The target is a bacterial YcfA-like protein.

Target sequence: MGRLSNISGKQTVKIFEKFGYAVDHQTGSHIILWHESKPILSVPNHKELAPGLLRSLIRQAEITVDEFLGNK

Starting antibody Fv, with heavy (HC) and light (LC) chains each numbered sequentially: VH: EVQLQQSGAELVKPGASVKLSCKASGYTSTKYIFYWVKQRPGQGPEWIGEIYTGSGVTKFNEKFKSKATLTVDKSSSTAYIQLSSLTSEDSAVYYCSSRLLVSIGGGLKLYWGQGTTLTVSS VL: DVVMTQTPKFLLVSAGDRVTITCKASQSVSRFVAWYQQKPGQSPKLLIYYVSTRYTGVPDRFTGSGYGTDFTFTISAVQAEDLAVYFCQQYLGLPRTFGGGTKLEIK

The two are predicted to dock like this:
Amino acid sequence: MGRLSNISGKQTVKIFEKFGYAVDHQTGSHIILWHESKPILSVPNHKELAPGLLRSLIRQAEITVDEFLGNK
Amino acid sequence: EVQLQQSGAELVKPGASVKLSCKASGYTSTKYIFYWVKQRPGQGPEWIGEIYTGSGVTKFNEKFKSKATLTVDKSSSTAYIQLSSLTSEDSAVYYCSSRLLVSIGGGLKLYWGQGTTLTVSS
Amino acid sequence: DVVMTQTPKFLLVSAGDRVTITCKASQSVSRFVAWYQQKPGQSPKLLIYYVSTRYTGVPDRFTGSGYGTDFTFTISAVQAEDLAVYFCQQYLGLPRTFGGGTKLEIK
């Protein structure tokens, strides 16, 4: 079981909010996140995100996997 | 319903400064973003920059960073753009737009002001 | 800056015609593209965002598609009230940038 398995879209949003992201809006199944200095993110509102996608979002957010997981 | 009301047309001389306003009504939150757009006749809009009402943090198009100053007055829900050292190249319609940061499940909420015509003439 | 190259610059069509407008971004903007309508003397009006999502109240004859660098906006059956200039916009990168516009006229 990988380090980034069993993490939902909503959990991912809550974690990114701890890094200063805010929900901008939702379009279809995607939650759009805004940050005052970091890139915009698109997070699927699914029960579980693919680990590869989550890794990509974490990289776009300019944080580490350890920082992300430390804020679960 | 949210409305954005911009200040009236301005006729100014080169070298002057001007401050344009954009008043929002109908918002129930302090989590929204104002942004400003310049549009000269026959041209596409140019994004000048934006300001987040929650923190006052701005993002700018580098082209306008020395030309424009963005501020917001939270108590009146009014955004301002001050344009300095005006030249004829600054003659344009200036639009404000505002985007509400909504919760999960909320769709995009985006609003536009009616525009303010700025004419810089000697 | 991400350059949005919009084509064509001008279209003259008949009511009921299908209109296609394209934008090409100089680097990938993923799905962060919007399309605006601007009627004479009016402010821009958002039609499409996130590539293909219609803004509230926008008729379904307006559609968008694309990903990355290549984007298409379509009006399936043009109506007289669609006379306007249309702009694409990317909002992934800073500064946000617009296409040069497409002026749509109807015979």

Every structure and binding effect described here is computed, and none has been measured.

## Variant 1: LC Tyr50Phe

Against the baseline, which is the starting design, the LC Tyr50Phe variant ties on predicted affinity. LC Tyr50, in CDR-L2, rests against the target's strand residues Thr27, Ile32 and Ser42 and hydrogen-bonds to Ser42. Phenylalanine lacks the hydroxyl and loses that bond, but its ring keeps all three neighbors and also meets target His30. The tie suggests that the ring matters more than the hydroxyl. The baseline keeps its tyrosine.

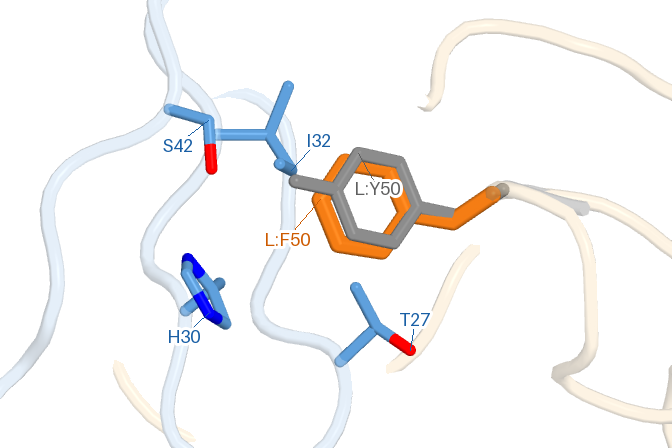
LC Tyr50Phe, with the old side chain in gray, the new one in orange, and target Thr27, His30, Ile32 and Ser42 in blue. Here and below, any dashes link polar atoms that lie close in one sampled model; the discussion ignores those that don't recur across predictions.

## Variant 2: HC Ile33Leu, Ile104Glu and Gly105Asp

With HC Ile33Leu, Ile104Glu and Gly105Asp, predicted engagement of the target wanes. In CDR-H1, leucine preserves the contact that HC Ile33 makes with target Trp34. The losses are in CDR-H3, where Ile104 lies against target Val23 and Ile31, and the Gly105 backbone hydrogen-bonds to target Gln26. Neither acidic replacement holds a lasting contact, and the backbone bond between HC Val102 and target Asp24 disappears too. A charge is a poor match for a hydrophobic patch, which may contribute, but the three mutations cannot be judged separately here. None is kept.

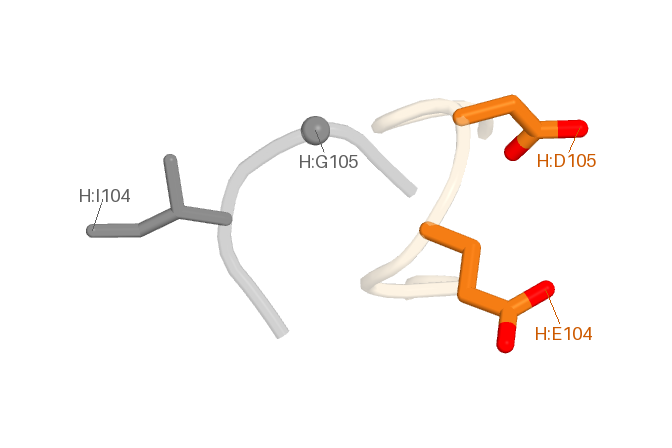
HC Ile104Glu and Gly105Asp, with the old binder laid onto the new pose and no target residue close enough to draw.

## Variant 3: LC Phe32Val

LC Phe32Val is predicted to bind far worse than the baseline. The phenylalanine, in CDR-L1, leans on Ile40 in a target loop, and with valine the model finds no reliable way to dock the antibody. Valine is hydrophobic too, so the likely problem is that it lacks the ring's reach and broad face. Phe32 stays.

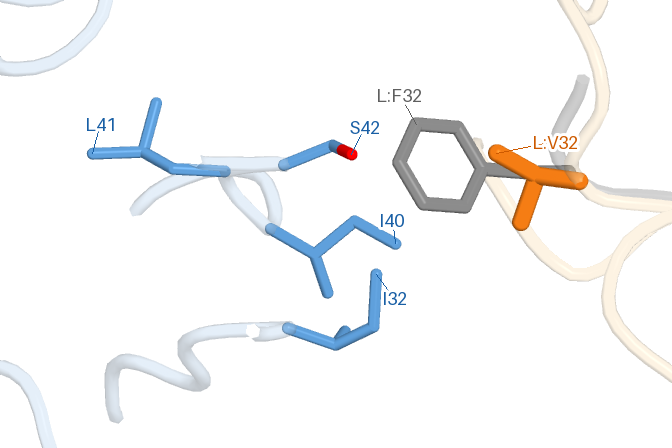
LC Phe32Val beside target Ile32, Ile40, Leu41 and Ser42.

## Variant 4: HC Val102Tyr, HC Leu108Asp and LC Tyr49Leu

The likely effect of HC Val102Tyr, HC Leu108Asp and LC Tyr49Leu is that binding gets much weaker. All three positions lie near target His25. In the baseline, HC Val102 and Leu108 of CDR-H3 press against it, Val102 also pairs its backbone with target Asp24, and the framework residue LC Tyr49 grazes target His25 and Thr27. The variant has no dependable pose from which to read new contacts. Crowding by the new tyrosine or a charge in place of leucine could be responsible, but neither is tested alone. The baseline stands.

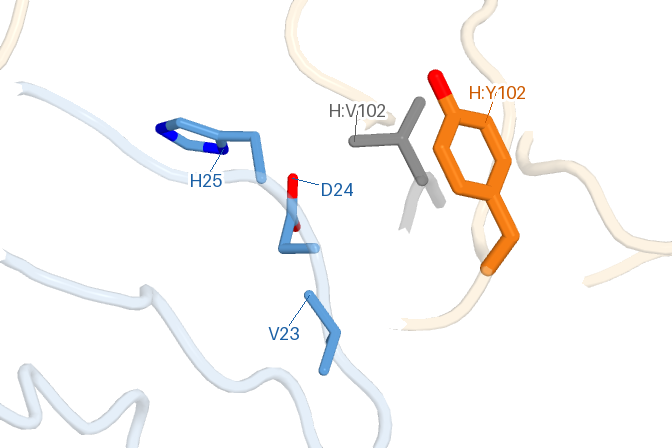
HC Val102Tyr near target Val23, Asp24 and His25, with the variant laid onto the earlier design's pose.

## Variant 5: HC Ile33Trp

The HC Ile33Trp mutation is predicted to hurt binding. Isoleucine sits snugly against target Trp34, whereas the larger tryptophan only brushes Trp34 and Asp24. In CDR-H2, HC Val57 and Lys59 lose touch with target Glu36, and Lys59 loses its hydrogen bond to the target His35 backbone. LC Tyr49 settles against target Thr27, but the bulky ring appears to dislodge more than is gained. Ile33 is retained.

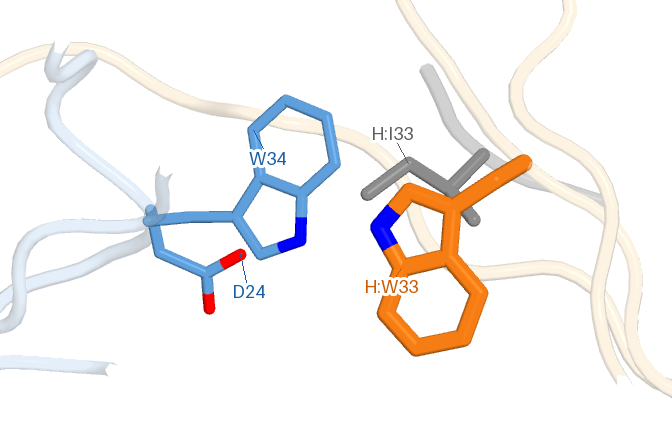
HC Ile33Trp beside target Asp24 and Trp34.

## Variant 6: LC Tyr50Gly

Modeled next is LC Tyr50Gly, and it appears to impair binding. Removing the side chain gives up the contacts with target Ile32 and Ser42 and leaves only a glancing touch on Thr27. Neighbors make new contacts, LC Arg31 with target His30 and LC Tyr49 with target His25 and Thr27, but evidently these do not make up the loss. Since phenylalanine is tolerated, the missing ring is the probable cause. The mutation is dropped.

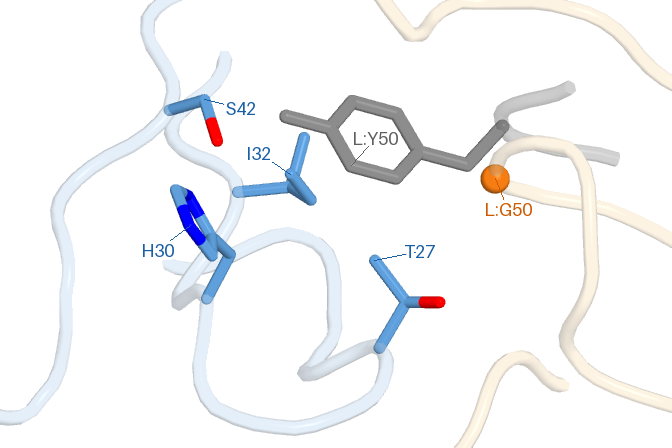
LC Tyr50Gly among target Thr27, His30, Ile32 and Ser42.

## Variant 7: HC Arg99Ser

Against the baseline, the HC Arg99Ser variant loses heavily on predicted affinity. Arg99, at the base of CDR-H3, lies along target Asp24 and forms a salt bridge with it. Serine is short and uncharged, and no credible complex emerges. The acidic Asp24 probably needs a long, positive partner, although this one substitution cannot separate charge from length. Arg99 stays.

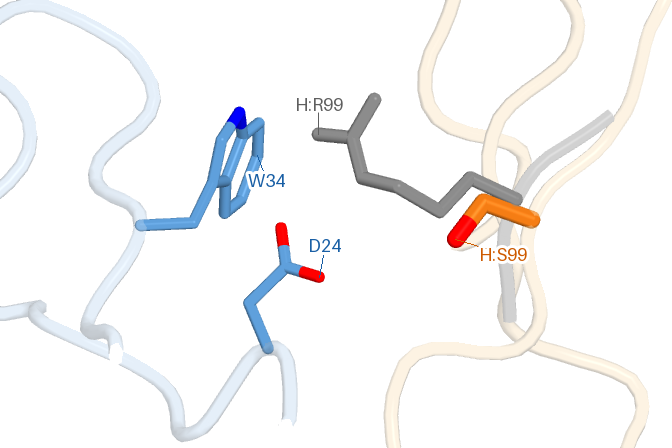
HC Arg99Ser near target Asp24 and Trp34, with the variant laid onto the earlier design's pose.

## Variant 8: LC Tyr50Thr

With LC Tyr50Thr, modeled engagement of the target weakens. Threonine still meets target Thr27 but no longer reaches Ile32 or Ser42, while LC Tyr49 picks up target His25. A hydroxyl on a short side chain does not reproduce the tyrosine's hydrogen bond. Taken with the phenylalanine and glycine results, this points to a need for an aromatic ring that spans the target's strands. The baseline is unchanged.

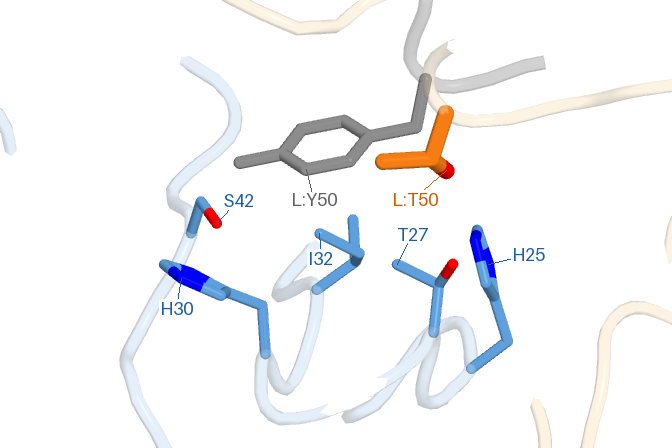
LC Tyr50Thr with target His25, Thr27, His30, Ile32 and Ser42.

## Variant 9: HC Ile33Ala

HC Ile33Ala comes out far worse than the baseline in the prediction. Alanine strips away most of the side chain that meets target Trp34, and the antibody no longer docks convincingly. With tryptophan also unfavorable, the position seems to call for a medium-sized hydrophobic residue that fills the space without crowding it. Isoleucine remains.

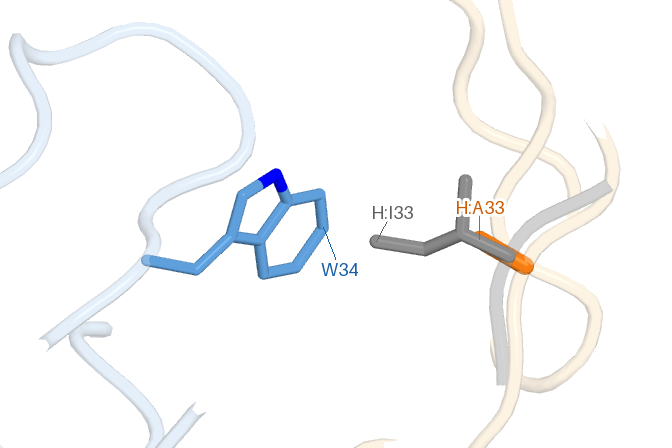
HC Ile33Ala beside target Trp34.

## Variant 10: HC Val57Ala, HC Gly106Glu and LC Thr53Ser

The likely effect of HC Val57Ala, HC Gly106Glu and LC Thr53Ser is that binding gets much stronger. Locally, little changes. HC Ala57 touches target Glu36 as valine does, and HC Glu106 keeps glycine's backbone hydrogen bond with target Gln26. In CDR-L2, Ser53 rests against target Thr27 in place of threonine's hydrogen bond to it.

Elsewhere, HC Glu50 gains a hydrogen bond to target Trp34, and CDR-H3 shifts along the target strand. HC Leu101 trades target Asp24 for Ala22, while HC Val102 moves its backbone bond from Asp24 to Val23 and leaves His25. The new bond to Trp34 may help, but the contacts do not clearly explain so large a gain, and no single mutation can be credited. All three enter the new baseline.

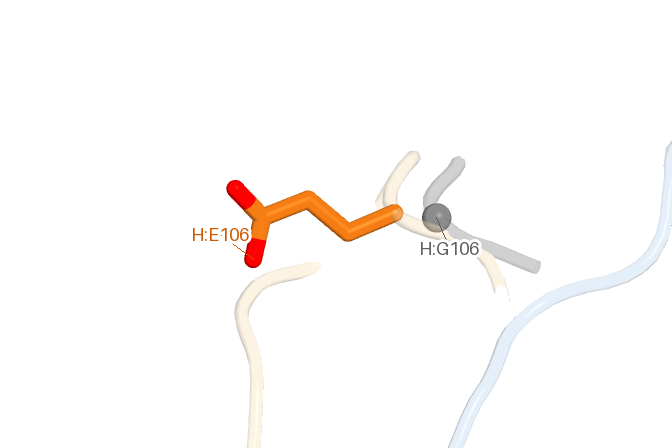
HC Gly106Glu, with no target residue close enough to draw.

## Variant 11: LC Tyr49Ser

The LC Tyr49Ser mutation is predicted to help binding. In the current baseline, this framework tyrosine sits against target His25 and Thr27, whereas serine makes no persistent contact. CDR-H3 returns to its earlier alignment: HC Leu101 leaves target Ala22 for Asp24, and HC Val102 leaves Val23, regaining its backbone bond with Asp24 and its contact with His25. Removing the ring plausibly gives the loop room to settle, so a residue can touch the target and still be a liability. Ser49 joins the baseline.

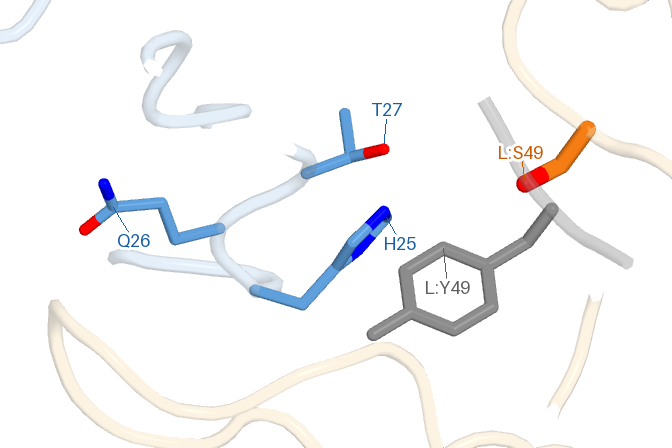
LC Tyr49Ser near target His25, Gln26 and Thr27.

## Variant 12: HC Leu101Ile, LC Phe32Leu and LC Tyr91Asn

This model combines HC Leu101Ile, LC Phe32Leu and LC Tyr91Asn, and it appears to impair binding severely. HC Leu101 bridges target Asp24 and Trp34, but isoleucine meets Ala22 instead, while HC Val102 gains a backbone bond to target Val23 and HC Ile104 reaches target Val13.

In the baseline, LC Phe32 covers target Ile40 and Ser42, and LC Tyr91 of CDR-L3 also rests on Ile40. Leu32 only skims target Ile32 and Ile40, Asn91 hardly reaches Ile40, and LC Tyr50 no longer lies against Ser42. Losing both rings around Ile40 is a plausible cause, consistent with Phe32Val, though the HC mutation may contribute. None is carried forward.

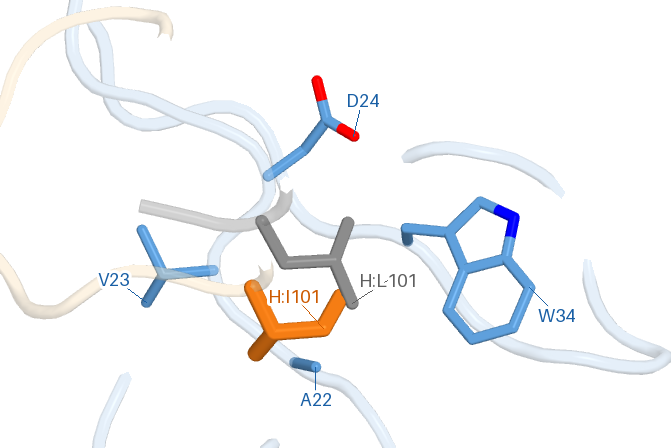
HC Leu101Ile with target Ala22, Val23, Asp24 and Trp34.

## Variant 13: HC Ile33Ala, HC Glu106Gly and LC Ser49Tyr

Against the baseline, the variant with HC Ile33Ala, HC Glu106Gly and LC Ser49Tyr loses by a wide margin on predicted affinity. HC Ala33 lets go of target Trp34, the restored LC Tyr49 lightly touches target His25 and Thr27, and LC Phe32 loses target Ser42. HC Gly106 retains the backbone bond with target Gln26. Ala33 and Tyr49 have each fared worse in single-mutation comparisons, so the result says little about position 106. The baseline holds.

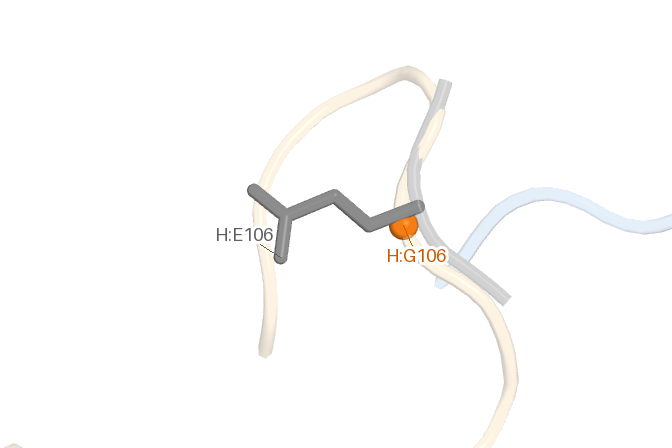
HC Glu106Gly, with no target residue near enough to be shown.

## Variant 14: HC Gly105Asp

With HC Gly105Asp alone, predicted engagement of the target declines. Aspartate keeps glycine's backbone hydrogen bond to target Gln26, so the contacts do not explain the loss. The loop may favor glycine's flexibility, or a second negative charge beside HC Glu106 may be costly. Gly105 is kept.

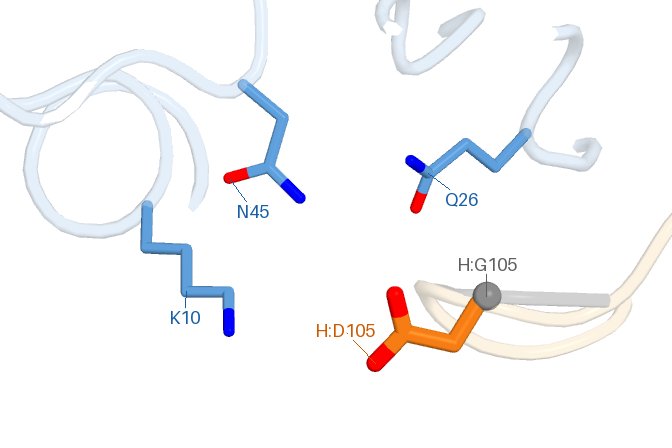
HC Gly105Asp near target Lys10, Gln26 and Asn45.

## Variant 15: HC Ile33Leu, HC Glu106Gly and LC Tyr91Arg

The combination of HC Ile33Leu, HC Glu106Gly and LC Tyr91Arg is computed to be far worse than the baseline. The original residues contact target Trp34, Gln26 and Ile40, respectively, but the variant yields no trustworthy pose. Leu33 and Gly106 have each maintained their contact in other variants, which casts suspicion on the charged arginine facing hydrophobic Ile40. That mutation is not tested alone, however, and all three are discarded.

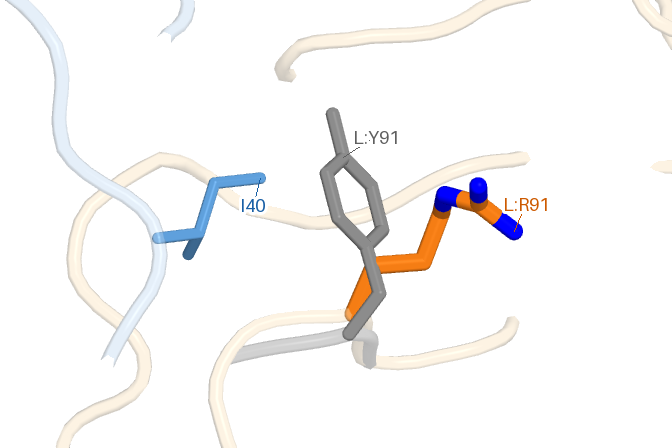
LC Tyr91Arg near target Ile40, with the variant laid onto the earlier design's pose.

## What the predictions favor

The best design is variant 11, carrying HC Val57Ala, HC Gly106Glu, LC Thr53Ser and LC Tyr49Ser. It has a confidently modeled interface and is predicted to bind far better than the start.

Final sequence: VH: EVQLQQSGAELVKPGASVKLSCKASGYTSTKYIFYWVKQRPGQGPEWIGEIYTGSGATKFNEKFKSKATLTVDKSSSTAYIQLSSLTSEDSAVYYCSSRLLVSIGEGLKLYWGQGTTLTVSS VL: DVVMTQTPKFLLVSAGDRVTITCKASQSVSRFVAWYQQKPGQSPKLLISYVSSRYTGVPDRFTGSGYGTDFTFTISAVQAEDLAVYFCQQYLGLPRTFGGGTKLEIK

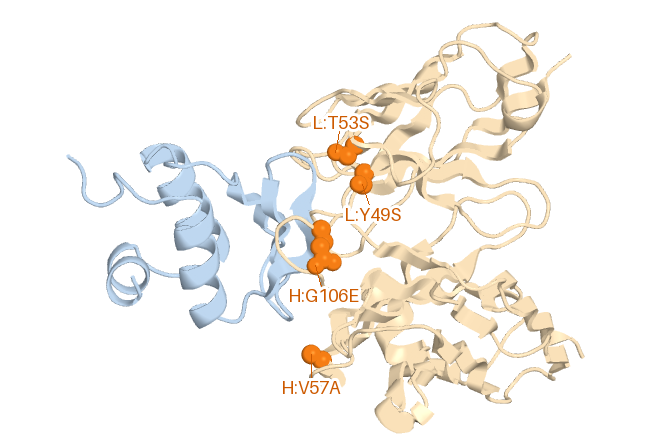
The whole final complex, with the target in pale blue, the binder in pale orange, and side chains that differ from the start as orange spheres.

Along the target strand from Val23 to Gln26, the predictions favor a CDR-H3 that hydrogen-bonds through its backbone at HC 102, 105 and 106. Arginine at HC 99 answers target Asp24, while HC Leu101, Val102, Ile104 and Leu108 supply nonpolar contacts. Target Trp34 is best served by a medium-sized hydrophobic residue at HC 33, supported by HC Tyr52 and a hydrogen bond from HC Glu50. HC Ser55, Ala57 and Lys59 hold the adjoining target loop at His35 and Glu36.

On the LC side, the models favor aromatic rings: at 32 and probably 91 for target Ile40, and at 50, where tyrosine or phenylalanine spans target Thr27, His30, Ile32 and Ser42. A small serine is preferred to tyrosine at LC 49, and LC Ser53 hydrogen-bonds to target Thr27 in the final model.

The predictions argue against shrinking the rings at LC 32 and 50, giving up HC Arg99, placing a very small or very large residue at HC 33, and putting aspartate at HC 105. Charges at HC 104, HC 108 and LC 91 also look unfavorable, though that evidence comes only from combined mutations.